Client: The target is a pyridoxamine 5'-phosphate oxidase family protein from Dongia: MAQEVNQDQQQFHEVAADFTDAMLVTLRADGAMHARPMAIAALRPNGETYFATALDSPKVQELEANAEVLVTFQGESQFATLRGPVRVSRDARLIDELWQPDWEVWFPGGRSDPNLCILVVTARDGEFWDRRGAQGVGYRFIDAEARRRGDTSDVPEENHAKVKFGG

The starting binder is a nanobody, numbered sequentially along its chain: EVQLVESGGGLVQPGGSLRLSCTASGMTSDNNIMGWYRQAPGNQRELAATITNERNTLYADSVKGRFTISRDKNTVYLQMNSLKPEDTAVYYCHLILFENGILVGSYWGQGTQVTVSS

The predicted pose of the binder on its target:
């Protein structure tokens, strides 16, 4: 087994785990995309990502039609994306693990609230950019022509990687 | 295949009562959430009430205190009291089916008309 695959997953986690919120992008049956901010309930080192949401929300209906999602983490000097299928869970053990008391504002029935569900994103692949400490610039977007000349990139390649997860 | 059979709609005067029922069959699992949504002409379908297998309930604010959801196995009931003209809508039975805690399907009845008019 390749140790670099495990190191890339660890680095992805180090970048993404600092975020409290992410954008969840869903694909509707008609091909349109919807995105909304979501508070991250948990993010595991294998990329599995959890969000609490309302079972009766439009995003859950969209996920029934198309389970594939993109999750983006966007900061000032660090960015990450991951994608994969979503499952909608009401597993009591998972809810107990993730439950936070301040969720009672949205789920007054607590852990047993009929409208509470957990979106479970199984990460298939991802990508991160970490420019913290790289001369203070988020310089990953130079065009291919400038990069071929080598005159504008100042983000080291070790601060950017594509990641494969076990799913 | 999952089927939902609704009954109990009709015409009633303001302040009156109706009782809706919905029986689900053909499920692959006993773990589900059943409920009622309603849709008035020109409006989006909205939640009225839901109930879990454990009989935990959720009501829309617009019906709290007037509607009561209950269930007996795979039959769900909606007791609607103190009906108002704004309760006029098609009421749809809804079932969300789970296997091992994971949503596996969402199903709708054909709807039953409730009309509240003097």

Where does it sit?

Consultant: The site spans the target's strand from Arg87 to Ser89, the adjoining Arg90, a helix carrying Gln61 and Glu64, and loops containing Leu55, Asp56 and Ser112 to Asn115. The binder's CDR3 pairs with the strand through backbone hydrogen bonds, while CDR2 rests on the target's Pro114. All structures here are computed, and every effect on binding is a judgment from a model of the interface, not a measurement.

Client: What does F98I do? The binder's Phe98, in CDR3, lies against the target's Arg90.

Consultant: The modelled interaction gets much weaker, and the binder has no reliable placement. An aromatic ring can offer arginine a broad, flat face, which branched isoleucine probably cannot replace.

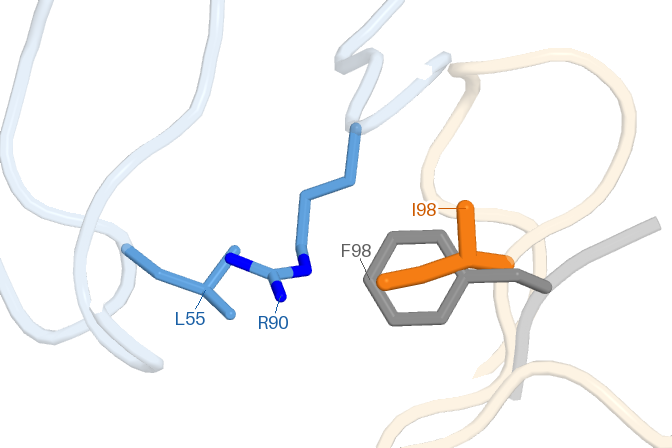
F98I overlaid on the earlier pose near Leu55 and Arg90, with the old side chain gray, the new one orange and target residues blue. Throughout, dashed lines are the polar contacts of just the one model drawn; some don't hold up in repeat predictions, and the text doesn't count them.

Client: How about L58M with L103I? Leu58 in CDR2 touches the target's Pro114 and Asn115. Leu103 in CDR3 contacts its Glu64 and Val88, and hydrogen-bonds to Val88 backbone to backbone.

Consultant: Predicted affinity is far lower, with no dependable pose. Both mutations keep hydrophobic character, so shape may be the trouble, though either could be responsible.

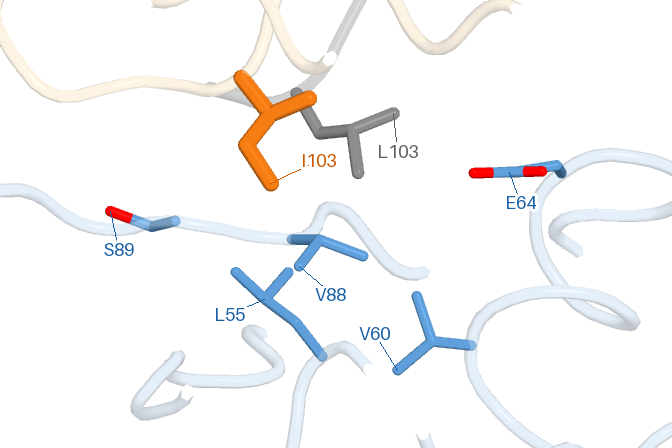
L103I among the target's Val60, Glu64 and Val88.

Client: And T57V, L103G and S106L together? Thr57 in CDR2 grazes the target's Pro114, Leu103 sits on Val88, and Ser106 in CDR3 brushes Glu64.

Consultant: This is a much poorer predicted binder, and its position is uncertain. Glycine removes the leucine's packing and loosens the backbone, a plausible cause that cannot be separated from the other mutations.

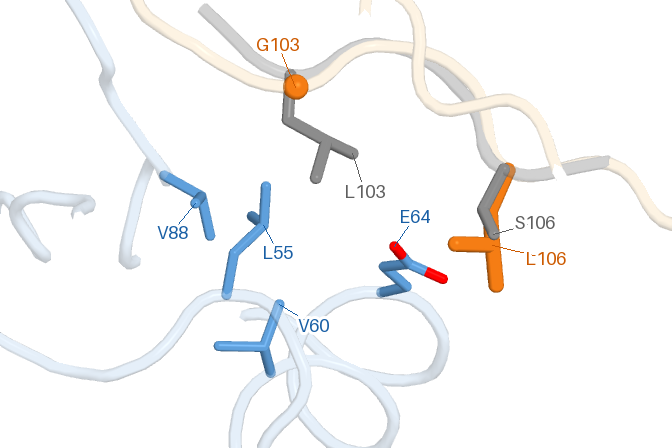
L103G and S106L overlaid on the earlier pose near the target's Glu64 and Val88.

Client: Thr52 in CDR2 rests on the target's Pro114. What happens with T52M?

Consultant: It is expected to reduce affinity sharply, and no convincing pose emerges. Methionine may be too long for the space beside the proline.

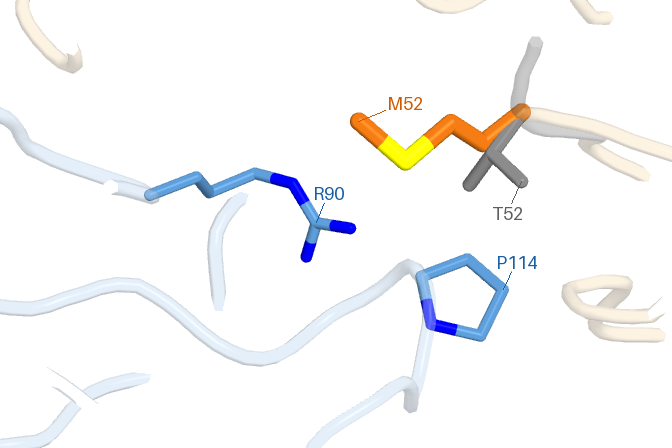
T52M overlaid on the earlier pose beside the target's Arg90 and Pro114.

Client: Phe98 faces the target's positively charged Arg90. What about F98E?

Consultant: The modelled interaction becomes far weaker, without a trustworthy pose. Since isoleucine also fails here, the ring seems to supply something that neither opposite charge nor hydrophobicity alone provides.

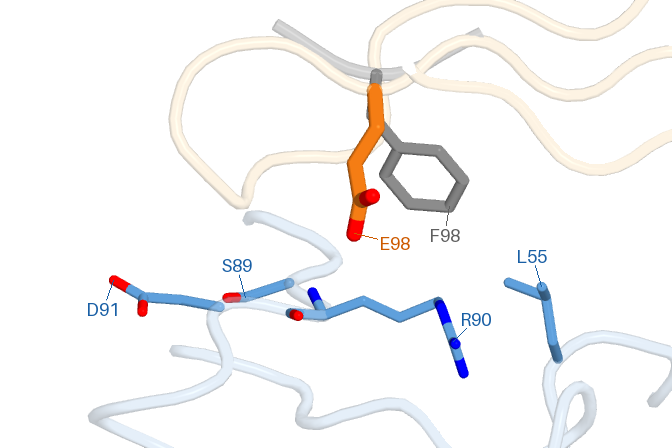
F98E overlaid on the earlier pose near the target's Leu55, Arg90 and Asp91.

Client: What of L58R with I96V? Leu58 lies on the target's Pro114 and Asn115, and Ile96 in CDR3 on its Leu55.

Consultant: Predicted affinity is higher, so this becomes the baseline. Both new residues keep those partners. The binder's Ile33 also reaches Pro114, and its Ser106 hydrogen-bonds to Glu64. The smaller valine may let the binder settle differently, but neither mutation can take sole credit.

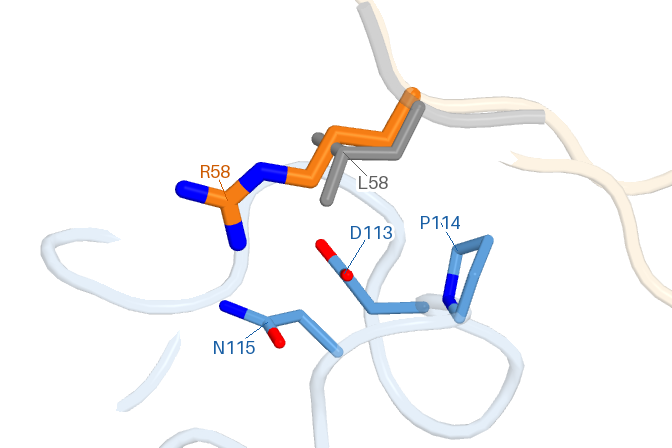
L58R beside the target's Asp113, Pro114 and Asn115.

Client: Ser29 in CDR1 has no lasting contact with the target. Does S29T matter?

Consultant: The design is a poorer predicted binder. Thr29 makes no steady contact either. Elsewhere, the binder's Tyr37 meets the target's Asp56, while Ser106 loses its bond to Glu64. Any effect is presumably indirect.

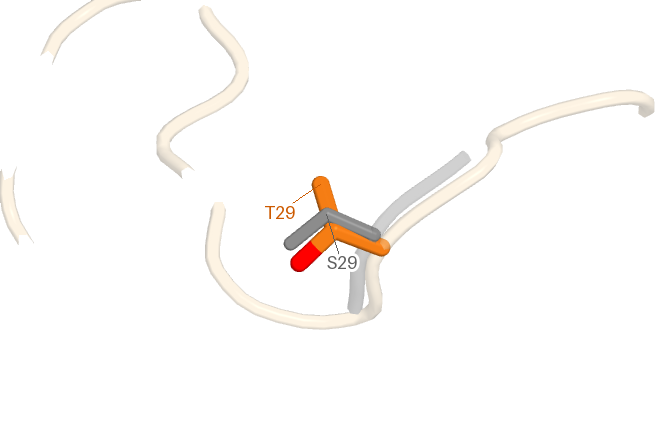
S29T, with no target residue close enough to draw.

Client: Suppose I33V, T57I and S106R come together. Ile33 in CDR1 touches the target's Arg90 and Pro114, Thr57 skims Pro114, and Ser106 hydrogen-bonds to Glu64.

Consultant: The modelled interaction gets stronger, and all three enter the baseline. Arg106 forms a salt bridge with Glu64, lies along Gln61 and hydrogen-bonds to Leu55's backbone. Val33 contacts Leu55 and Arg90, while Ile57 still only skims Pro114. The binder's Tyr37 gains a hydrogen bond to Asp56, and its Arg58 leaves Asn115 and gains a salt bridge with Asp113. Arginine's reach and charge seem well suited to Glu64, though the gain belongs to the set.

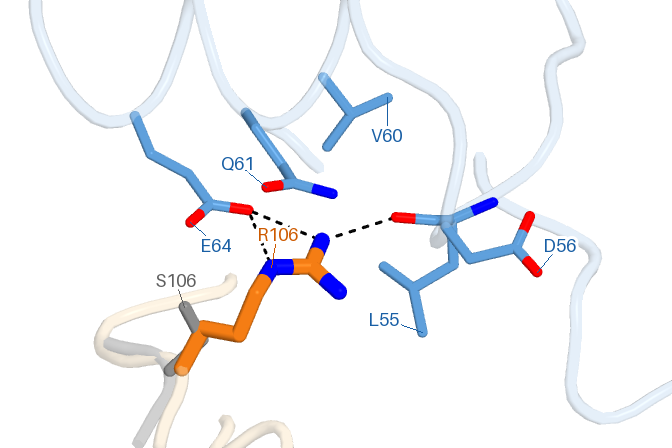
S106R with the target's Leu55, Gln61 and Glu64.

Client: What about V33I, R58S and R106S? Val33 touches the target's Leu55 and Arg90, Arg58 pairs with Asp113, and Arg106 with Glu64.

Consultant: Together they are expected to reduce affinity greatly. Both salt bridges vanish, as does Tyr37's hydrogen bond, and Ile33 trades Leu55 for Pro114. The short serines evidently cannot replace the arginines' contacts, but this design cannot show which loss matters.

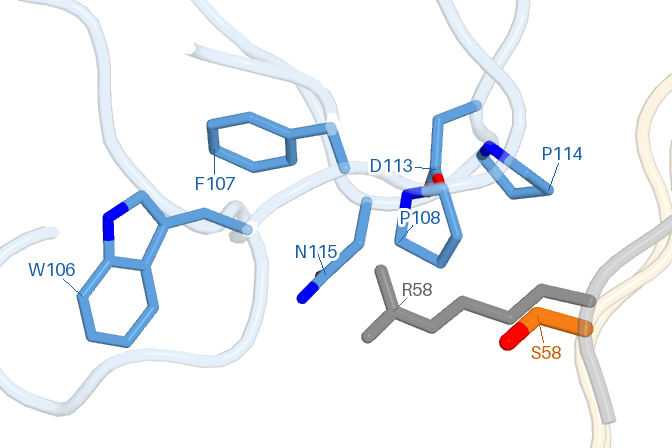
R58S near the target's Pro108, Asp113 and Pro114.

Client: Leu103 contacts the target's Glu64 and Val88. How does L103V fare alone?

Consultant: Predicted affinity is much lower. Val103 keeps the same partners and backbone bond, and the binder's Arg58 even adds Pro108, so the contacts do not explain the drop. Perhaps valine fills the space less snugly than leucine.

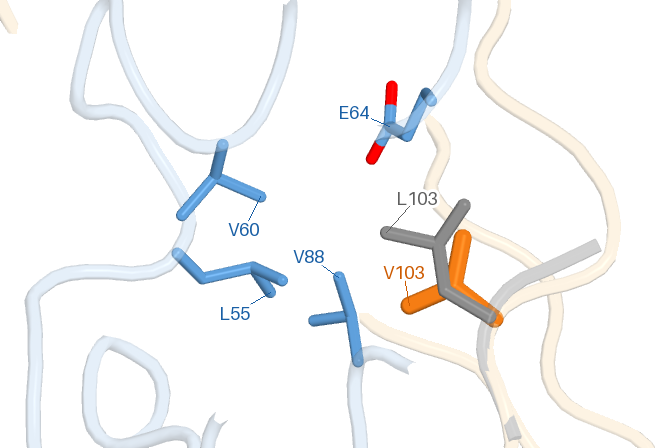
L103V among the target's Leu55, Val60, Glu64 and Val88.

Client: And T52S with V96I? Thr52 sits on the target's Pro114, and Val96 on its Leu55.

Consultant: The modelled interaction weakens. Ser52 only grazes Arg90 and Pro114, while Ile96 stays on Leu55. The binder's Arg58 regains Asn115, but Tyr37 loses its hydrogen bond. Threonine's missing methyl group could matter, as could the added bulk at 96.

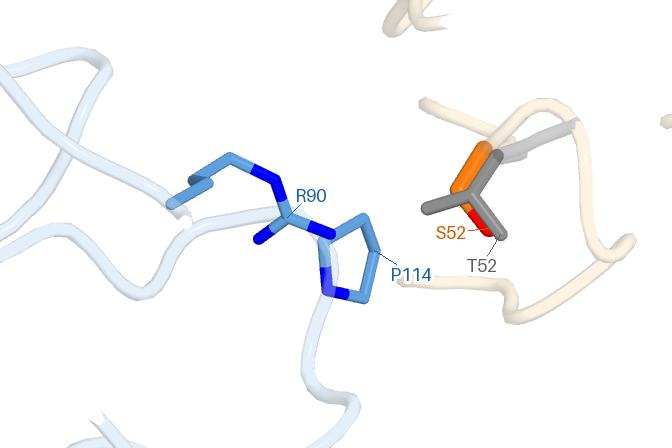
T52S beside the target's Arg90 and Pro114.

Client: Ile57 has only a glancing contact with the target's Pro114. What does I57R do?

Consultant: It makes a poorer predicted binder. Arg57 is just as peripheral and finds no charged partner, while neighboring Arg58 picks up Asn115. The contacts offer no clear explanation.

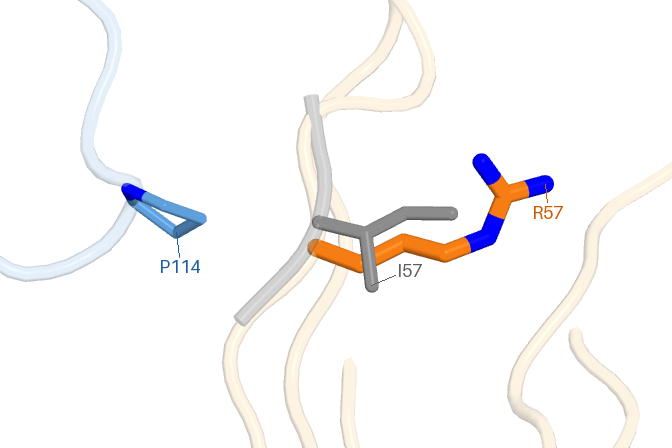
I57R near the target's Pro114.

Client: What about R58S by itself? Arg58 rests on the target's Pro114 and forms a salt bridge with Asp113.

Consultant: Predicted affinity is essentially unchanged, and the baseline keeps arginine. Ser58 holds on to Pro114, but the salt bridge and Tyr37's hydrogen bond disappear, so both seem dispensable. That points to V33I, R106S or their combination in the earlier triple mutant's large drop.

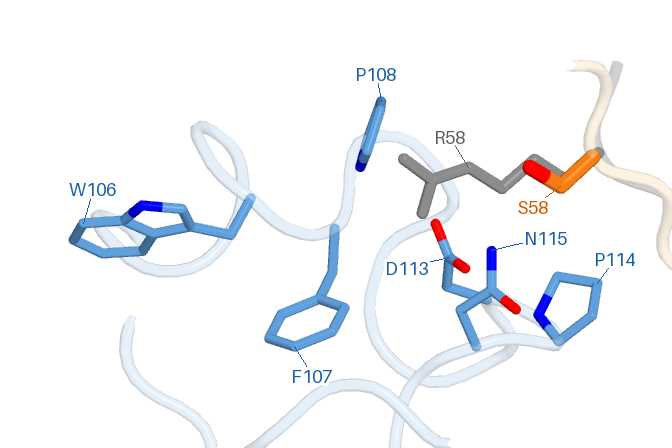
R58S with the target's Asp113, Pro114 and Asn115.

Client: Thr50 in CDR2 hardly reaches the target's Pro114. What happens with T50I?

Consultant: This is expected to enhance affinity, and it joins the baseline. Ile50 nestles against Pro114 and Asn115. A larger, nonpolar side chain probably covers the proline ring better than threonine does.

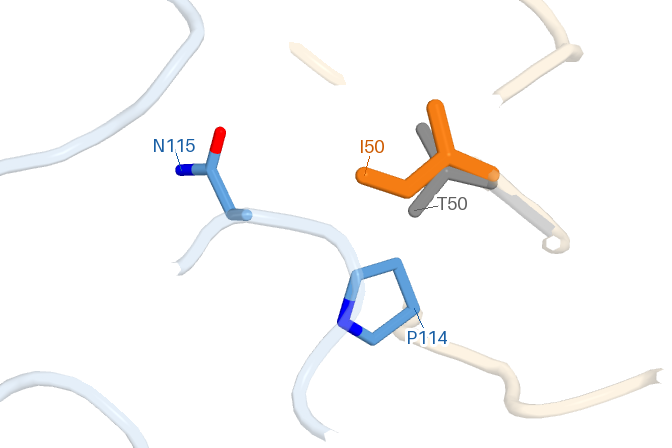
T50I beside the target's Pro114 and Asn115.

Client: How do R58G, L103F and R106N fare together? Arg58 touches the target's Pro108, Asp113 and Pro114, Leu103 its Glu64 and Val88, and Arg106 its Leu55, Gln61 and Glu64.

Consultant: The modelled interaction is far weaker. Gly58 scarcely meets Pro114, Phe103 keeps leucine's partners, and Asn106 hydrogen-bonds to Glu64 without the salt bridge or arginine's other contacts. The binder's Tyr37, Ile50 and Asn56 also lose contacts. Lost reach at 106 and crowding at 103 are plausible causes, neither isolated.

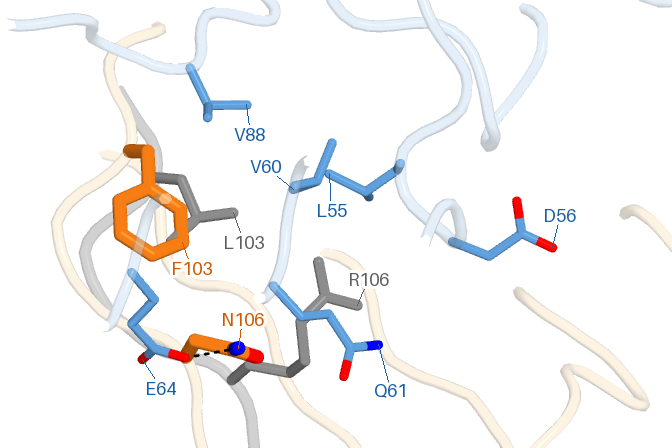
R106N and L103F near the target's Gln61, Glu64 and Val88.

Client: And V96Y with L103D? Val96 lies against the target's Leu55, and Leu103 against Glu64 and Val88.

Consultant: Predicted affinity falls steeply, and the binder cannot be placed reliably. Aspartate would put negative charge beside Glu64, and tyrosine may be too bulky next to Leu55. Either could suffice.

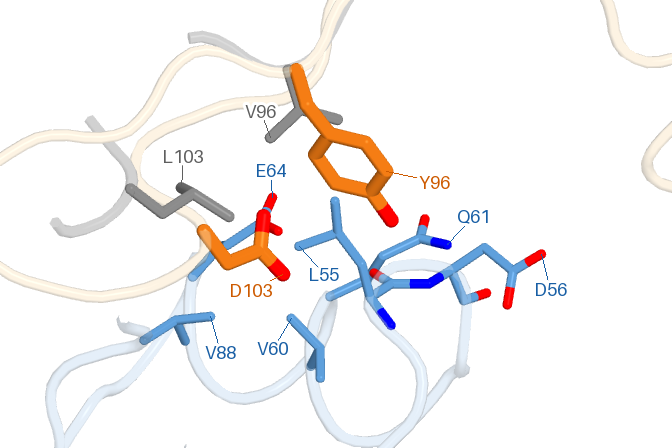
L103D and V96Y overlaid on the earlier pose near the target's Leu55, Glu64 and Val88.

Client: What of G101Y with L103N? Gly101 in CDR3 hydrogen-bonds through its backbone to the target's Ser89 and Arg90, and Leu103 sits on Glu64 and Val88.

Consultant: The result is a much poorer predicted binder. Tyr101 keeps the Arg90 bond and touches Asp91, but loses Ser89. Asn103 keeps leucine's contacts and adds a hydrogen bond to Glu64. That bond may not repay the lost hydrophobic packing, or the loop may need glycine's flexibility.

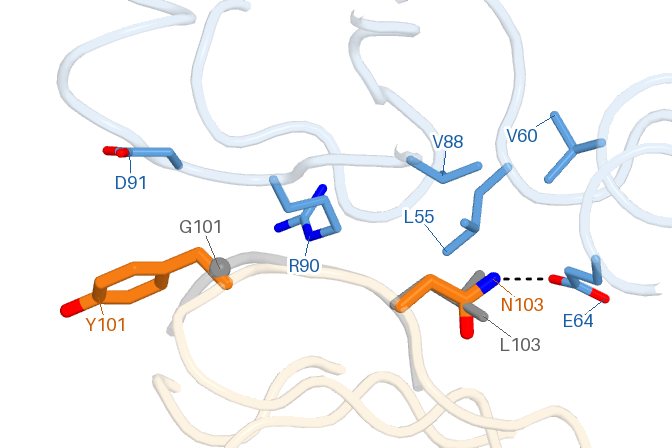
G101Y and L103N near the target's Glu64, Val88, Arg90 and Asp91.

Client: What about N56M with I57R? Asn56 in CDR2 now touches the target's Ser112, and Ile57 brushes Pro114.

Consultant: The pair is expected to reduce affinity. Met56 adds Pro114 to its Ser112 contact, while Arg57 stays marginal. I57R was unfavorable alone, so it may account for the decline, leaving methionine's effect unknown.

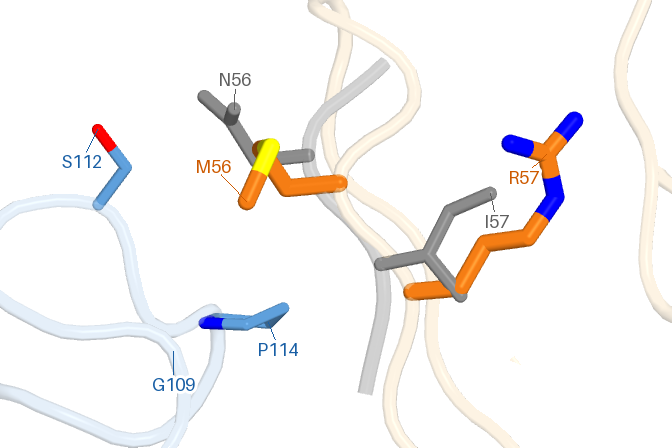
N56M and I57R near the target's Ser112 and Pro114.

Client: Which design comes out best overall?

Consultant: The baseline carrying I33V, T50I, T57I, L58R, I96V and S106R, a far better predicted binder than the start, with a confidently modelled interface: EVQLVESGGGLVQPGGSLRLSCTASGMTSDNNVMGWYRQAPGNQRELAAIITNERNIRYADSVKGRFTISRDKNTVYLQMNSLKPEDTAVYYCHLVLFENGILVGRYWGQGTQVTVSS

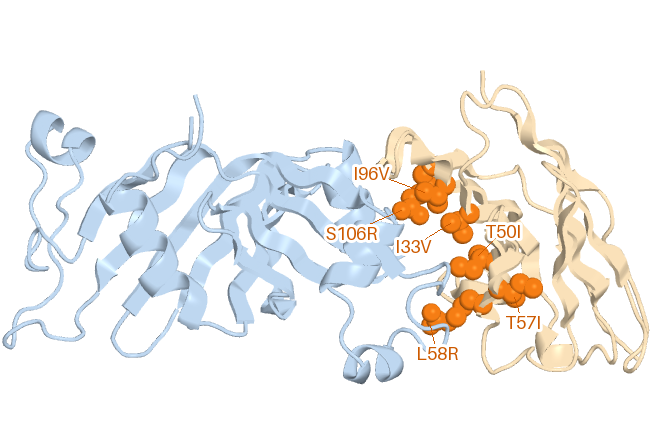
The final complex, with the target pale blue, the binder pale orange and side chains that differ from the start as orange spheres.

Client: So what does this target want from a binder?

Consultant: The predictions favor a CDR3 that pairs with the target's Val88 and Arg90 backbone through binder positions 103 and 101, with glycine retained at 101. They favor aromatic Phe98 against Arg90 and leucine at 103. Every design replacing either fares much worse, though only valine appears alone at 103.

Around the target's Pro114, they favor hydrophobic Ile50 and compact Thr52. Small valines at 33 and 96 against Leu55, and a long, positive Arg106 reaching Glu64, also belong to the best design, although their support comes from combined mutations. Position 58 tolerates serine despite the lost salt bridge.

They argue against methionine at 52, arginine at 57, threonine at 29, and isoleucine or glutamate at 98. Above all, avoid giving up a well-fitted ring or leucine for an apparent charge pair or an extra hydrogen bond.